Substitution analysis of a minibinder designed against a viral tail protein

Target sequence: MAEGSVTVTTAATLIVAANPGREELVIESDTAFLWGITSSLATTNGINLAANDMLIFSTDARSYKGPVYGIVGSSTAHVHYVEILRQ

Starting binder sequence: SKRRQLRYIDRTGRRDERRAYRNRKKYLKKLPKGSKFAKLLKRYYNRKLKDVRRFVRRGKKKVLNQ

Co-folded model of the target and the binder:
Amino acid sequence: MAEGSVTVTTAATLIVAANPGREELVIESDTAFLWGITSSLATTNGINLAANDMLIFSTDARSYKGPVYGIVGSSTAHVHYVEILRQ
Amino acid sequence: SKRRQLRYIDRTGRRDERRAYRNRKKYLKKLPKGSKFAKLLKRYYNRKLKDVRRFVRRGKKKVLNQ
């Protein structure tokens, strides 16, 4: 299991790196932000995650093992994650 | 048969619920009590449990309405 926090800015910011051992990933922030799966993330193409909502990647369907990026239009978002690894 | 389908739904639901409880206990004890990560993990597993229970309830209703 791995957990951490990342300060997401107005530039595409890596929240969690690709990990082939990942089985589950949950991400949240007290501040809304935009997320995507490539470093080409921009405010014009990102997917919104509202404040205090959970972004979930789990094994119920194939687990997404790639990177997750965040971006905000202004200021910052403090983003928190928990990553569950294969045993 | 309806009886076999209902048993499968129950067995699957009980298995998935036990797994979620076991994993929640295992991973929560690795995190500082009251931390943002512990709170996030609780919310995540509580949602998983709710989804399992809904799957069982909806699945049984569908079988019984055939």

The target was a tail protein from a viral metagenome, or possibly one domain of it, and the binder was a 66-residue miniprotein. The site lay mainly on the target's strands, where hydrophobic Val26, Ile56, Val82 and Ile84 were accompanied by acidic Glu3, Glu24 and Glu28, with Met1, Asn52 and Met54 contributed by loops. The binder met this surface chiefly through its second helix, aided by the first helix and the connecting loop. All structures and binding outcomes described here were computed predictions, not measurements. Each variant was made from and compared with the parent sequence, meaning the best binder at that point.

The variant p.Arg43Lys+p.Tyr44Gln altered neighbours in the second helix. Binder Arg43 had hydrogen-bonded to the backbone of target Asn52 and touched Met54, while binder Tyr44 had hydrogen-bonded to target Glu24 and covered Val26 and Ile56. Predicted affinity fell sharply. No reliable bound arrangement emerged, and the loss could not be assigned to either substitution.

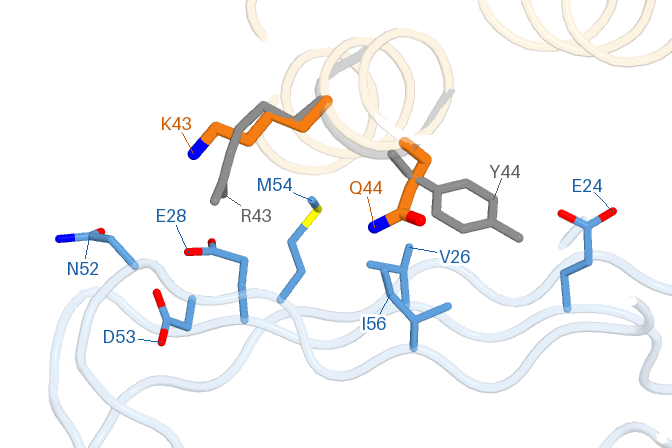
The p.Arg43Lys+p.Tyr44Gln variant overlaid on the parent pose near target Glu24, Val26, Asn52 and Met54, with old side chains gray, new ones orange and target residues blue. In every panel, a dashed line is a polar contact in that particular model; a bond that most other predictions lack is treated as absent in the text.

In p.Tyr27Phe+p.Arg47Phe, phenylalanine replaced a first-helix tyrosine lying against target Met1 and Ile84 and a second-helix arginine resting on target Met54. The variant was predicted to bind more weakly. Both new rings kept those contacts, and binder Phe47 also reached target Ile56, so the contacts did not explain the decline.

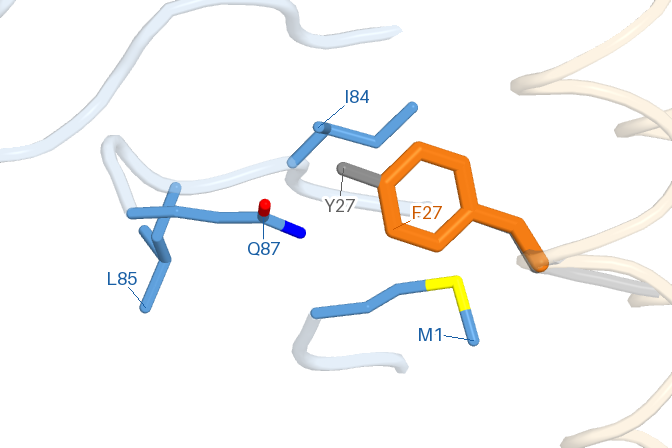
The p.Tyr27Phe substitution beside target Met1 and Ile84.

The variant p.Arg43Lys+p.Asn46Lys changed the arginine facing target Asn52 and Met54, along with a second-helix asparagine that had no lasting target contact. The pair was predicted to be advantageous, and both substitutions entered the parent sequence. Binder Lys43 kept the arginine's contacts and added a salt bridge to target Glu28, whereas binder Lys46 remained unengaged. The new charge pairing was a plausible cause, although neither substitution was tested alone.

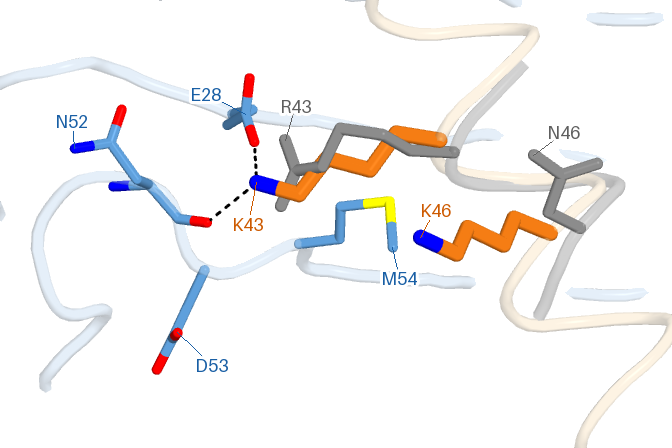
The p.Arg43Lys+p.Asn46Lys substitutions with target Glu28, Asn52 and Met54.

In p.Lys30Tyr+p.Lys43His, the first-helix lysine touching target Met1 was replaced together with the lysine paired with target Glu28. This combination was expected to reduce affinity greatly, and the binder could not be placed with confidence. Histidine, being shorter and mostly uncharged, may have failed to sustain the salt bridge, but the tyrosine could also have been responsible.

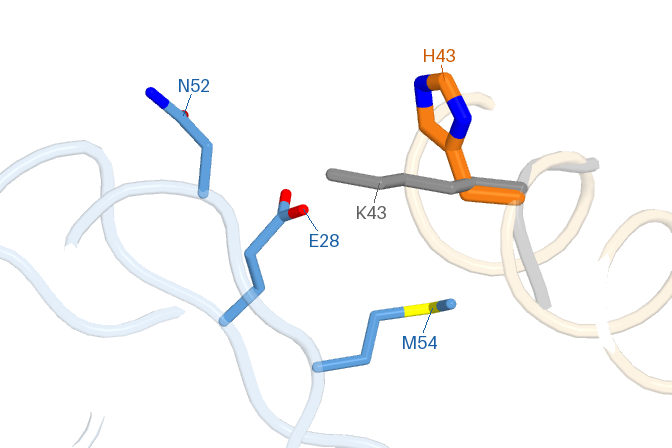
The p.Lys43His substitution overlaid on the parent pose near target Glu28, Asn52 and Met54.

The substitution p.Tyr44Met removed the ring that contacted target Glu24, Val26 and Ile56. It was predicted to be tolerated but offered no clear gain and was not adopted. Methionine lost the interaction with target Glu24 while still covering Val26 and Ile56, suggesting that hydrophobic contact mattered more here than the hydrogen bond.

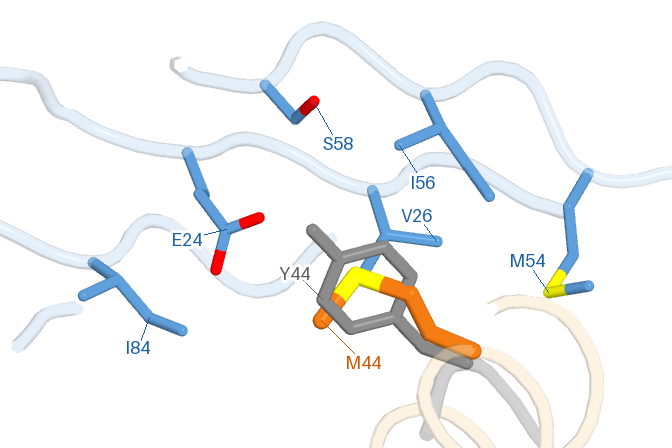
The p.Tyr44Met substitution with target Glu24, Val26 and Ile56.

The variant p.Phe37Tyr+p.Leu41Phe enlarged two second-helix residues. Binder Phe37 had lain over target Glu3, Gly4 and Val82, and binder Leu41 had only grazed target Val82 and Ile84. The variant scored far below the parent sequence. Yet the tyrosine kept the old contacts and hydrogen-bonded to target Ser5, and the new phenylalanine sat more fully against target Val82 and Ile84. Crowding was possible, but the contacts themselves revealed no defect.

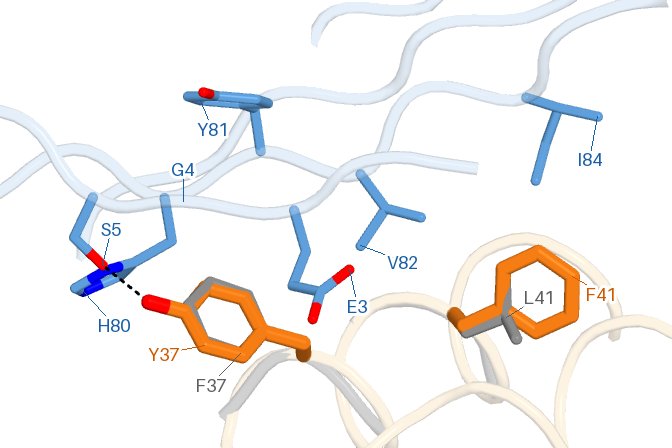
The p.Phe37Tyr+p.Leu41Phe substitutions with target Gly4, Ser5, Val82 and Ile84.

Next, p.Phe37Tyr alone modified the ring over target Glu3, Gly4 and Val82. Predicted affinity was essentially unchanged, and the parent sequence was retained. Tyrosine gained the hydrogen bond to target Ser5 but lost contact with Val82, perhaps an even exchange. This implicated p.Leu41Phe, alone or in combination with the tyrosine, in the preceding loss.

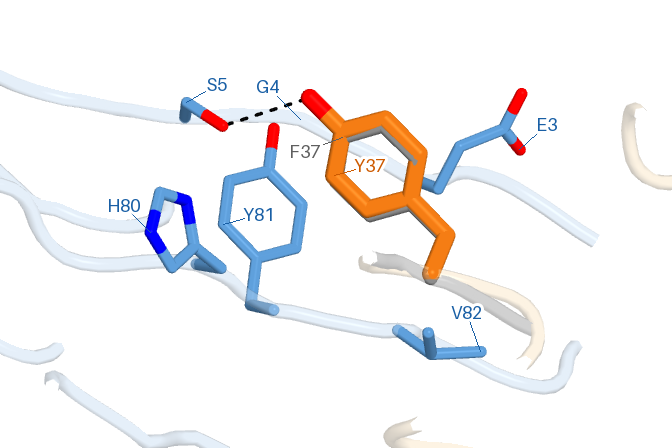
The p.Phe37Tyr substitution with target Glu3, Gly4, Ser5 and Val82.

In p.Tyr44Phe+p.Arg47Gln, the binder gave up the hydroxyl bonded to target Glu24 and the arginine lying on target Met54. The pair was predicted to be severely damaging and yielded no dependable complex. Because methionine at binder position 44 had managed without that hydrogen bond, suspicion fell on the loss of Arg47, though its effect was not isolated.

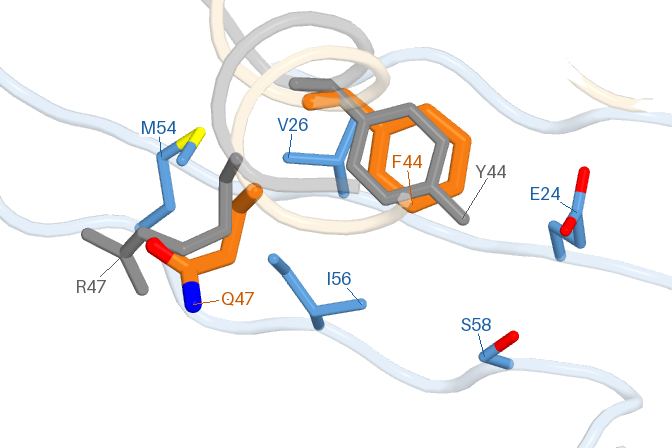
The p.Tyr44Phe+p.Arg47Gln substitutions with target Glu24, Val26, Met54 and Ile56.

The substitution p.Leu40Gln changed a second-helix leucine nestled among target Val26, Glu28, Met54 and Tyr81. Predicted affinity dropped steeply, and the binding mode became uncertain. A polar amide was probably a poor match for this largely nonpolar spot, where it would have to shed water with little compensation.

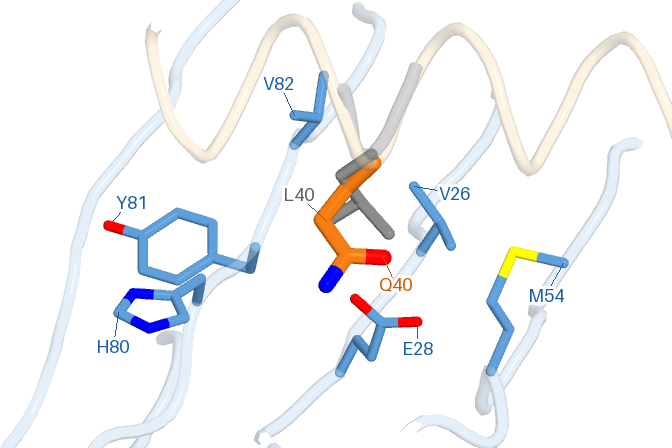
The p.Leu40Gln variant overlaid on the parent pose near target Val26, Glu28, Met54 and Tyr81.

The variant p.Lys43Leu+p.Arg47Tyr replaced two basic residues that touched target Met54, of which the lysine also bonded to target Glu28 and Asn52. It was predicted to bind much more weakly, with no well-defined position on the target. Leucine can form neither of the lysine's polar interactions, and the reduced positive charge may have suited the acidic site poorly. The individual contributions remained unresolved.

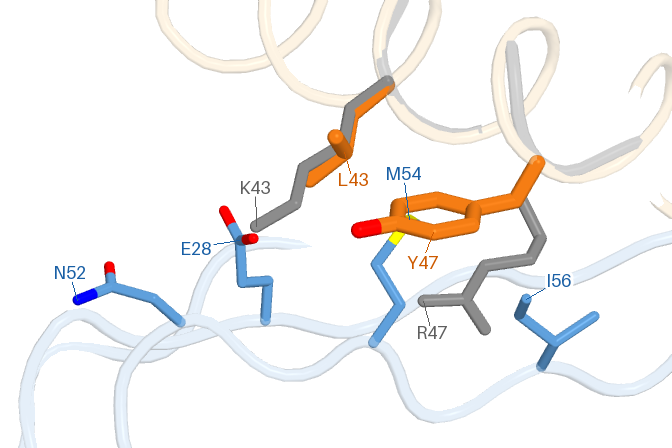
The p.Lys43Leu+p.Arg47Tyr variant overlaid on the parent pose near target Glu28, Asn52 and Met54.

With p.Lys30Ile, a branched hydrophobic residue replaced the first-helix lysine beside target Met1. The variant scored far below the parent sequence and gave no trustworthy bound structure. The modest original contact did not account for so large an effect. Isoleucine's branching close to the backbone may have disturbed the helix where it approached the loop.

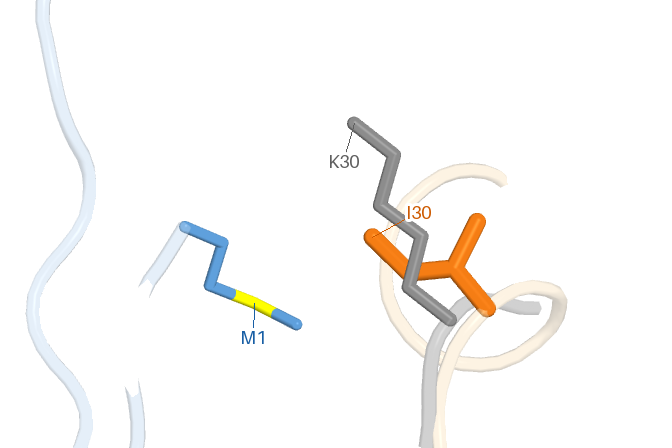
The p.Lys30Ile variant overlaid on the parent pose beside target Met1.

The substitution p.Tyr45Ala truncated a second-helix residue that only brushed target Glu24 and Ile84. It was expected to reduce affinity markedly, and no convincing complex was obtained. Given how little the tyrosine touched the target, its ring may instead have supported the binder's fold or positioned neighbouring side chains.

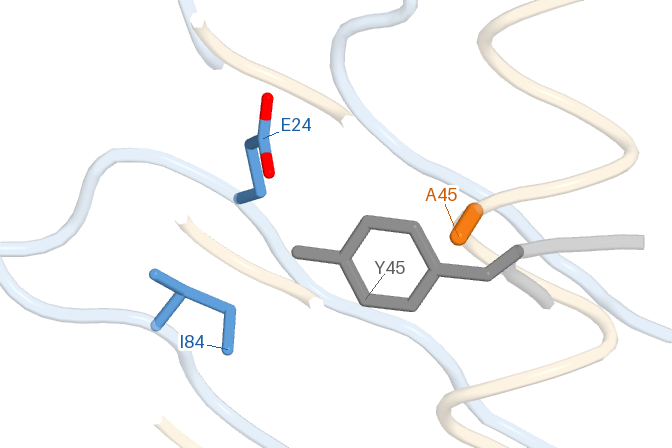
The p.Tyr45Ala substitution with target Glu24 and Ile84.

In p.Tyr27Lys, a flexible, charged side chain replaced the first-helix ring against target Met1 and Ile84. The change was predicted to be highly damaging and left the binder's placement unresolved. Lysine probably could not supply the broad surface that tyrosine offered these nonpolar residues.

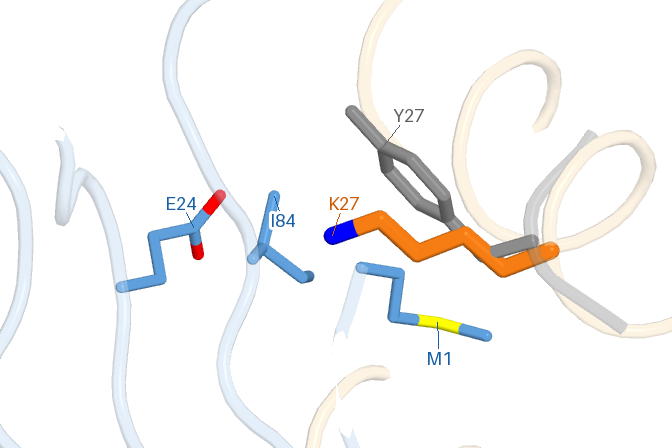
The p.Tyr27Lys variant overlaid on the parent pose near target Met1, Glu24 and Ile84.

The substitution p.Lys36Phe altered the second-helix lysine that leaned on target His80. Predicted affinity fell. Phenylalanine still touched the same histidine, so the contacts offered no explanation, although losing a positive charge near an acidic surface may have contributed.

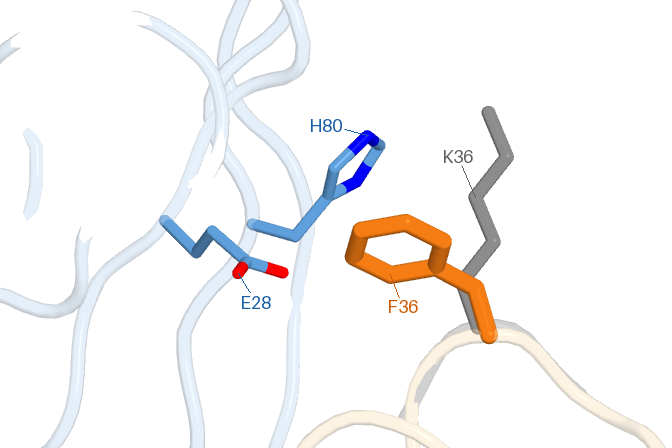
The p.Lys36Phe substitution with target Glu28 and His80.

The variant p.Leu40Phe put an aromatic ring in place of the leucine among target Val26, Glu28, Met54 and Tyr81. It was predicted to bind far more weakly, and its contacts could not be established reliably. Since phenylalanine is also hydrophobic, the likely difficulty was fitting its larger, rigid ring into the available space.

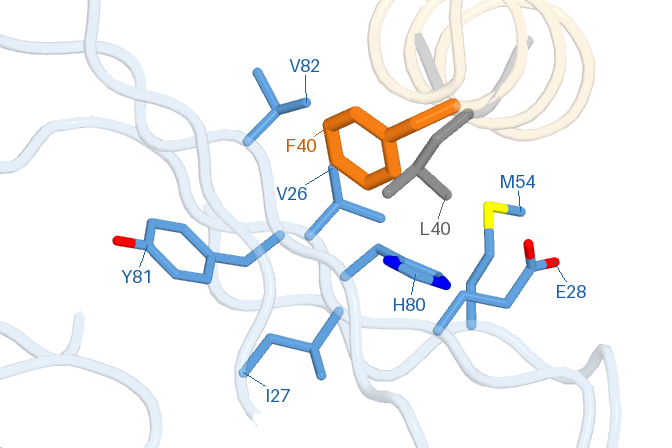
The p.Leu40Phe variant overlaid on the parent pose near target Val26, Glu28, Met54 and Tyr81.

With p.Phe37His, a smaller, polar ring replaced the phenylalanine over target Glu3, Gly4 and Val82. Predicted affinity rose, and the substitution joined the parent sequence. Histidine preserved those contacts while hydrogen-bonding to target Ser5 and the backbone of Gly4. Its ring nitrogens probably let it satisfy polar groups on this strand without giving up target Val82, as tyrosine had done when introduced alone.

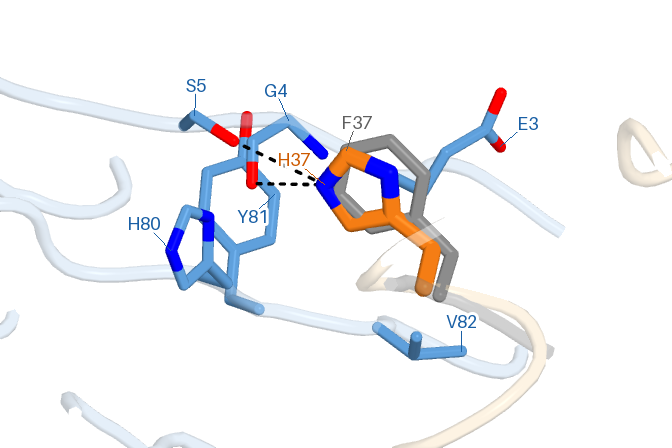
The p.Phe37His substitution with target Glu3, Gly4, Ser5 and Val82.

The substitution p.Leu40Val shortened the side chain contacting target Val26, Glu28, Met54 and Tyr81. This variant scored below the new parent sequence. Valine still touched target Val26 and Glu28 but no longer reached Met54 or Tyr81. Together with the glutamine and phenylalanine results, this suggested a preference for both leucine's size and its nonpolar character.

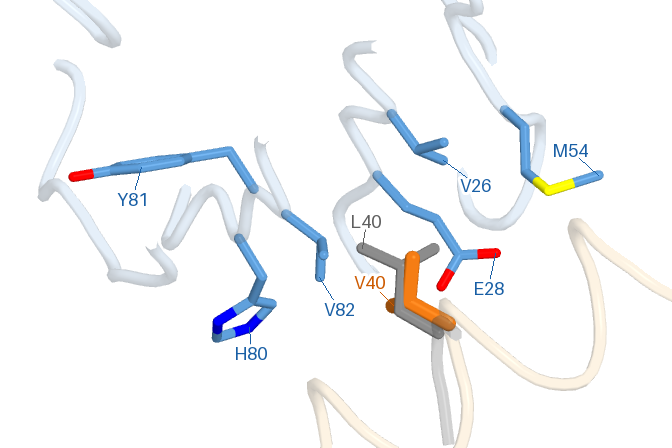
The p.Leu40Val substitution with target Val26, Glu28, Met54 and Tyr81.

In p.Lys30Gln, a neutral amide replaced the lysine next to target Met1. It was predicted to be tolerated, with little change in affinity, and was not carried forward. Glutamine maintained the contact. The contrast with isoleucine suggested that a long, flexible, polar side chain mattered more here than charge.

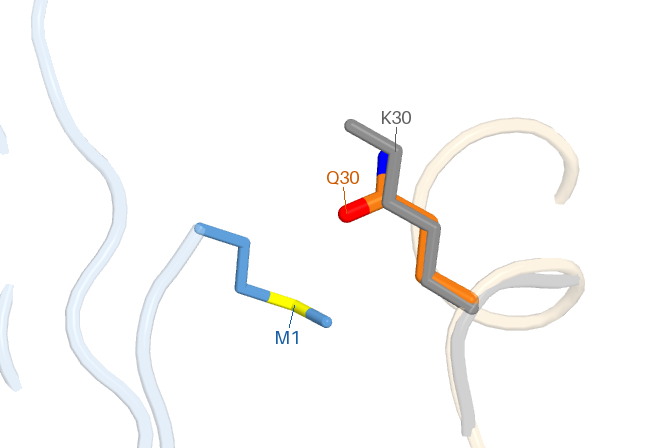
The p.Lys30Gln substitution beside target Met1.

The variant p.His37Phe+p.Tyr45Ile reverted the histidine bonded to target Gly4 and Ser5 and replaced the tyrosine that lightly touched target Ile84. It was expected to reduce affinity substantially, and no credible bound arrangement was found. Reversion removed the ring's capacity for hydrogen bonding, but the previous parent sequence had formed a defined complex with binder Phe37. The variant differed from that sequence only by p.Tyr45Ile, again pointing to a supporting role for the tyrosine.

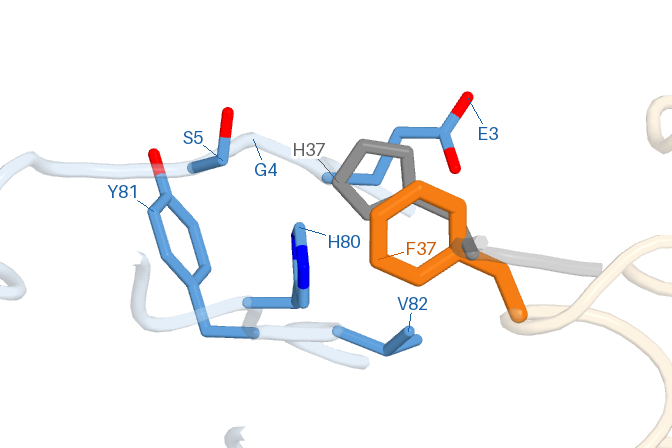
The p.His37Phe substitution with target Glu3, Gly4, Ser5 and Val82.

The best design overall carried p.Phe37His+p.Arg43Lys+p.Asn46Lys. It scored far above the starting binder, and its interface was predicted with confidence.

Final binder sequence: SKRRQLRYIDRTGRRDERRAYRNRKKYLKKLPKGSKHAKLLKKYYKRKLKDVRRFVRRGKKKVLNQ

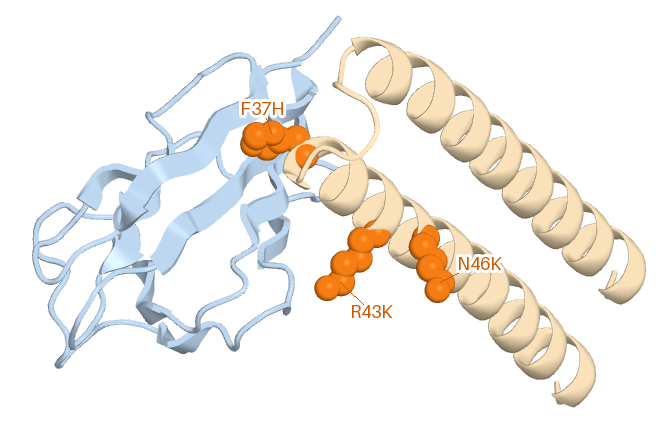
The whole final complex, with the target pale blue, the binder pale orange and the side chains that differ from the start as orange spheres.

Taken together, the predictions favoured a binder helix with closely fitted hydrophobic residues flanked by polar partners for the target. At binder position 40 they favoured leucine, spanning target Val26, Glu28, Met54 and Tyr81, over a smaller, aromatic or polar residue. Binder position 44 accepted tyrosine or methionine as cover for target Val26 and Ile56. Histidine was preferred at binder position 37, where it combined contact with target Val82 and hydrogen bonds to Gly4 and Ser5. Binder Lys43, paired with target Glu28, was favoured in company with binder Lys46. The best design also kept binder Lys36 against target His80, binder Arg47 against target Met54, and an untested salt bridge from binder Lys48 to target Glu24.

Around this core, the predictions favoured binder Tyr27 against target Met1 and Ile84, lysine or glutamine at binder position 30, and retention of binder Leu41 and Tyr45 despite their light contacts. The binder changes they disfavoured were lysine at position 27, isoleucine at 30, alanine or isoleucine at 45 and, probably, added bulk at 41. Every variant that traded a basic interface residue for a hydrophobic one scored lower, although several carried a second substitution. Additional contact alone was not enough to raise predicted affinity, which appeared to depend on matching side-chain size and polarity to each part of the site.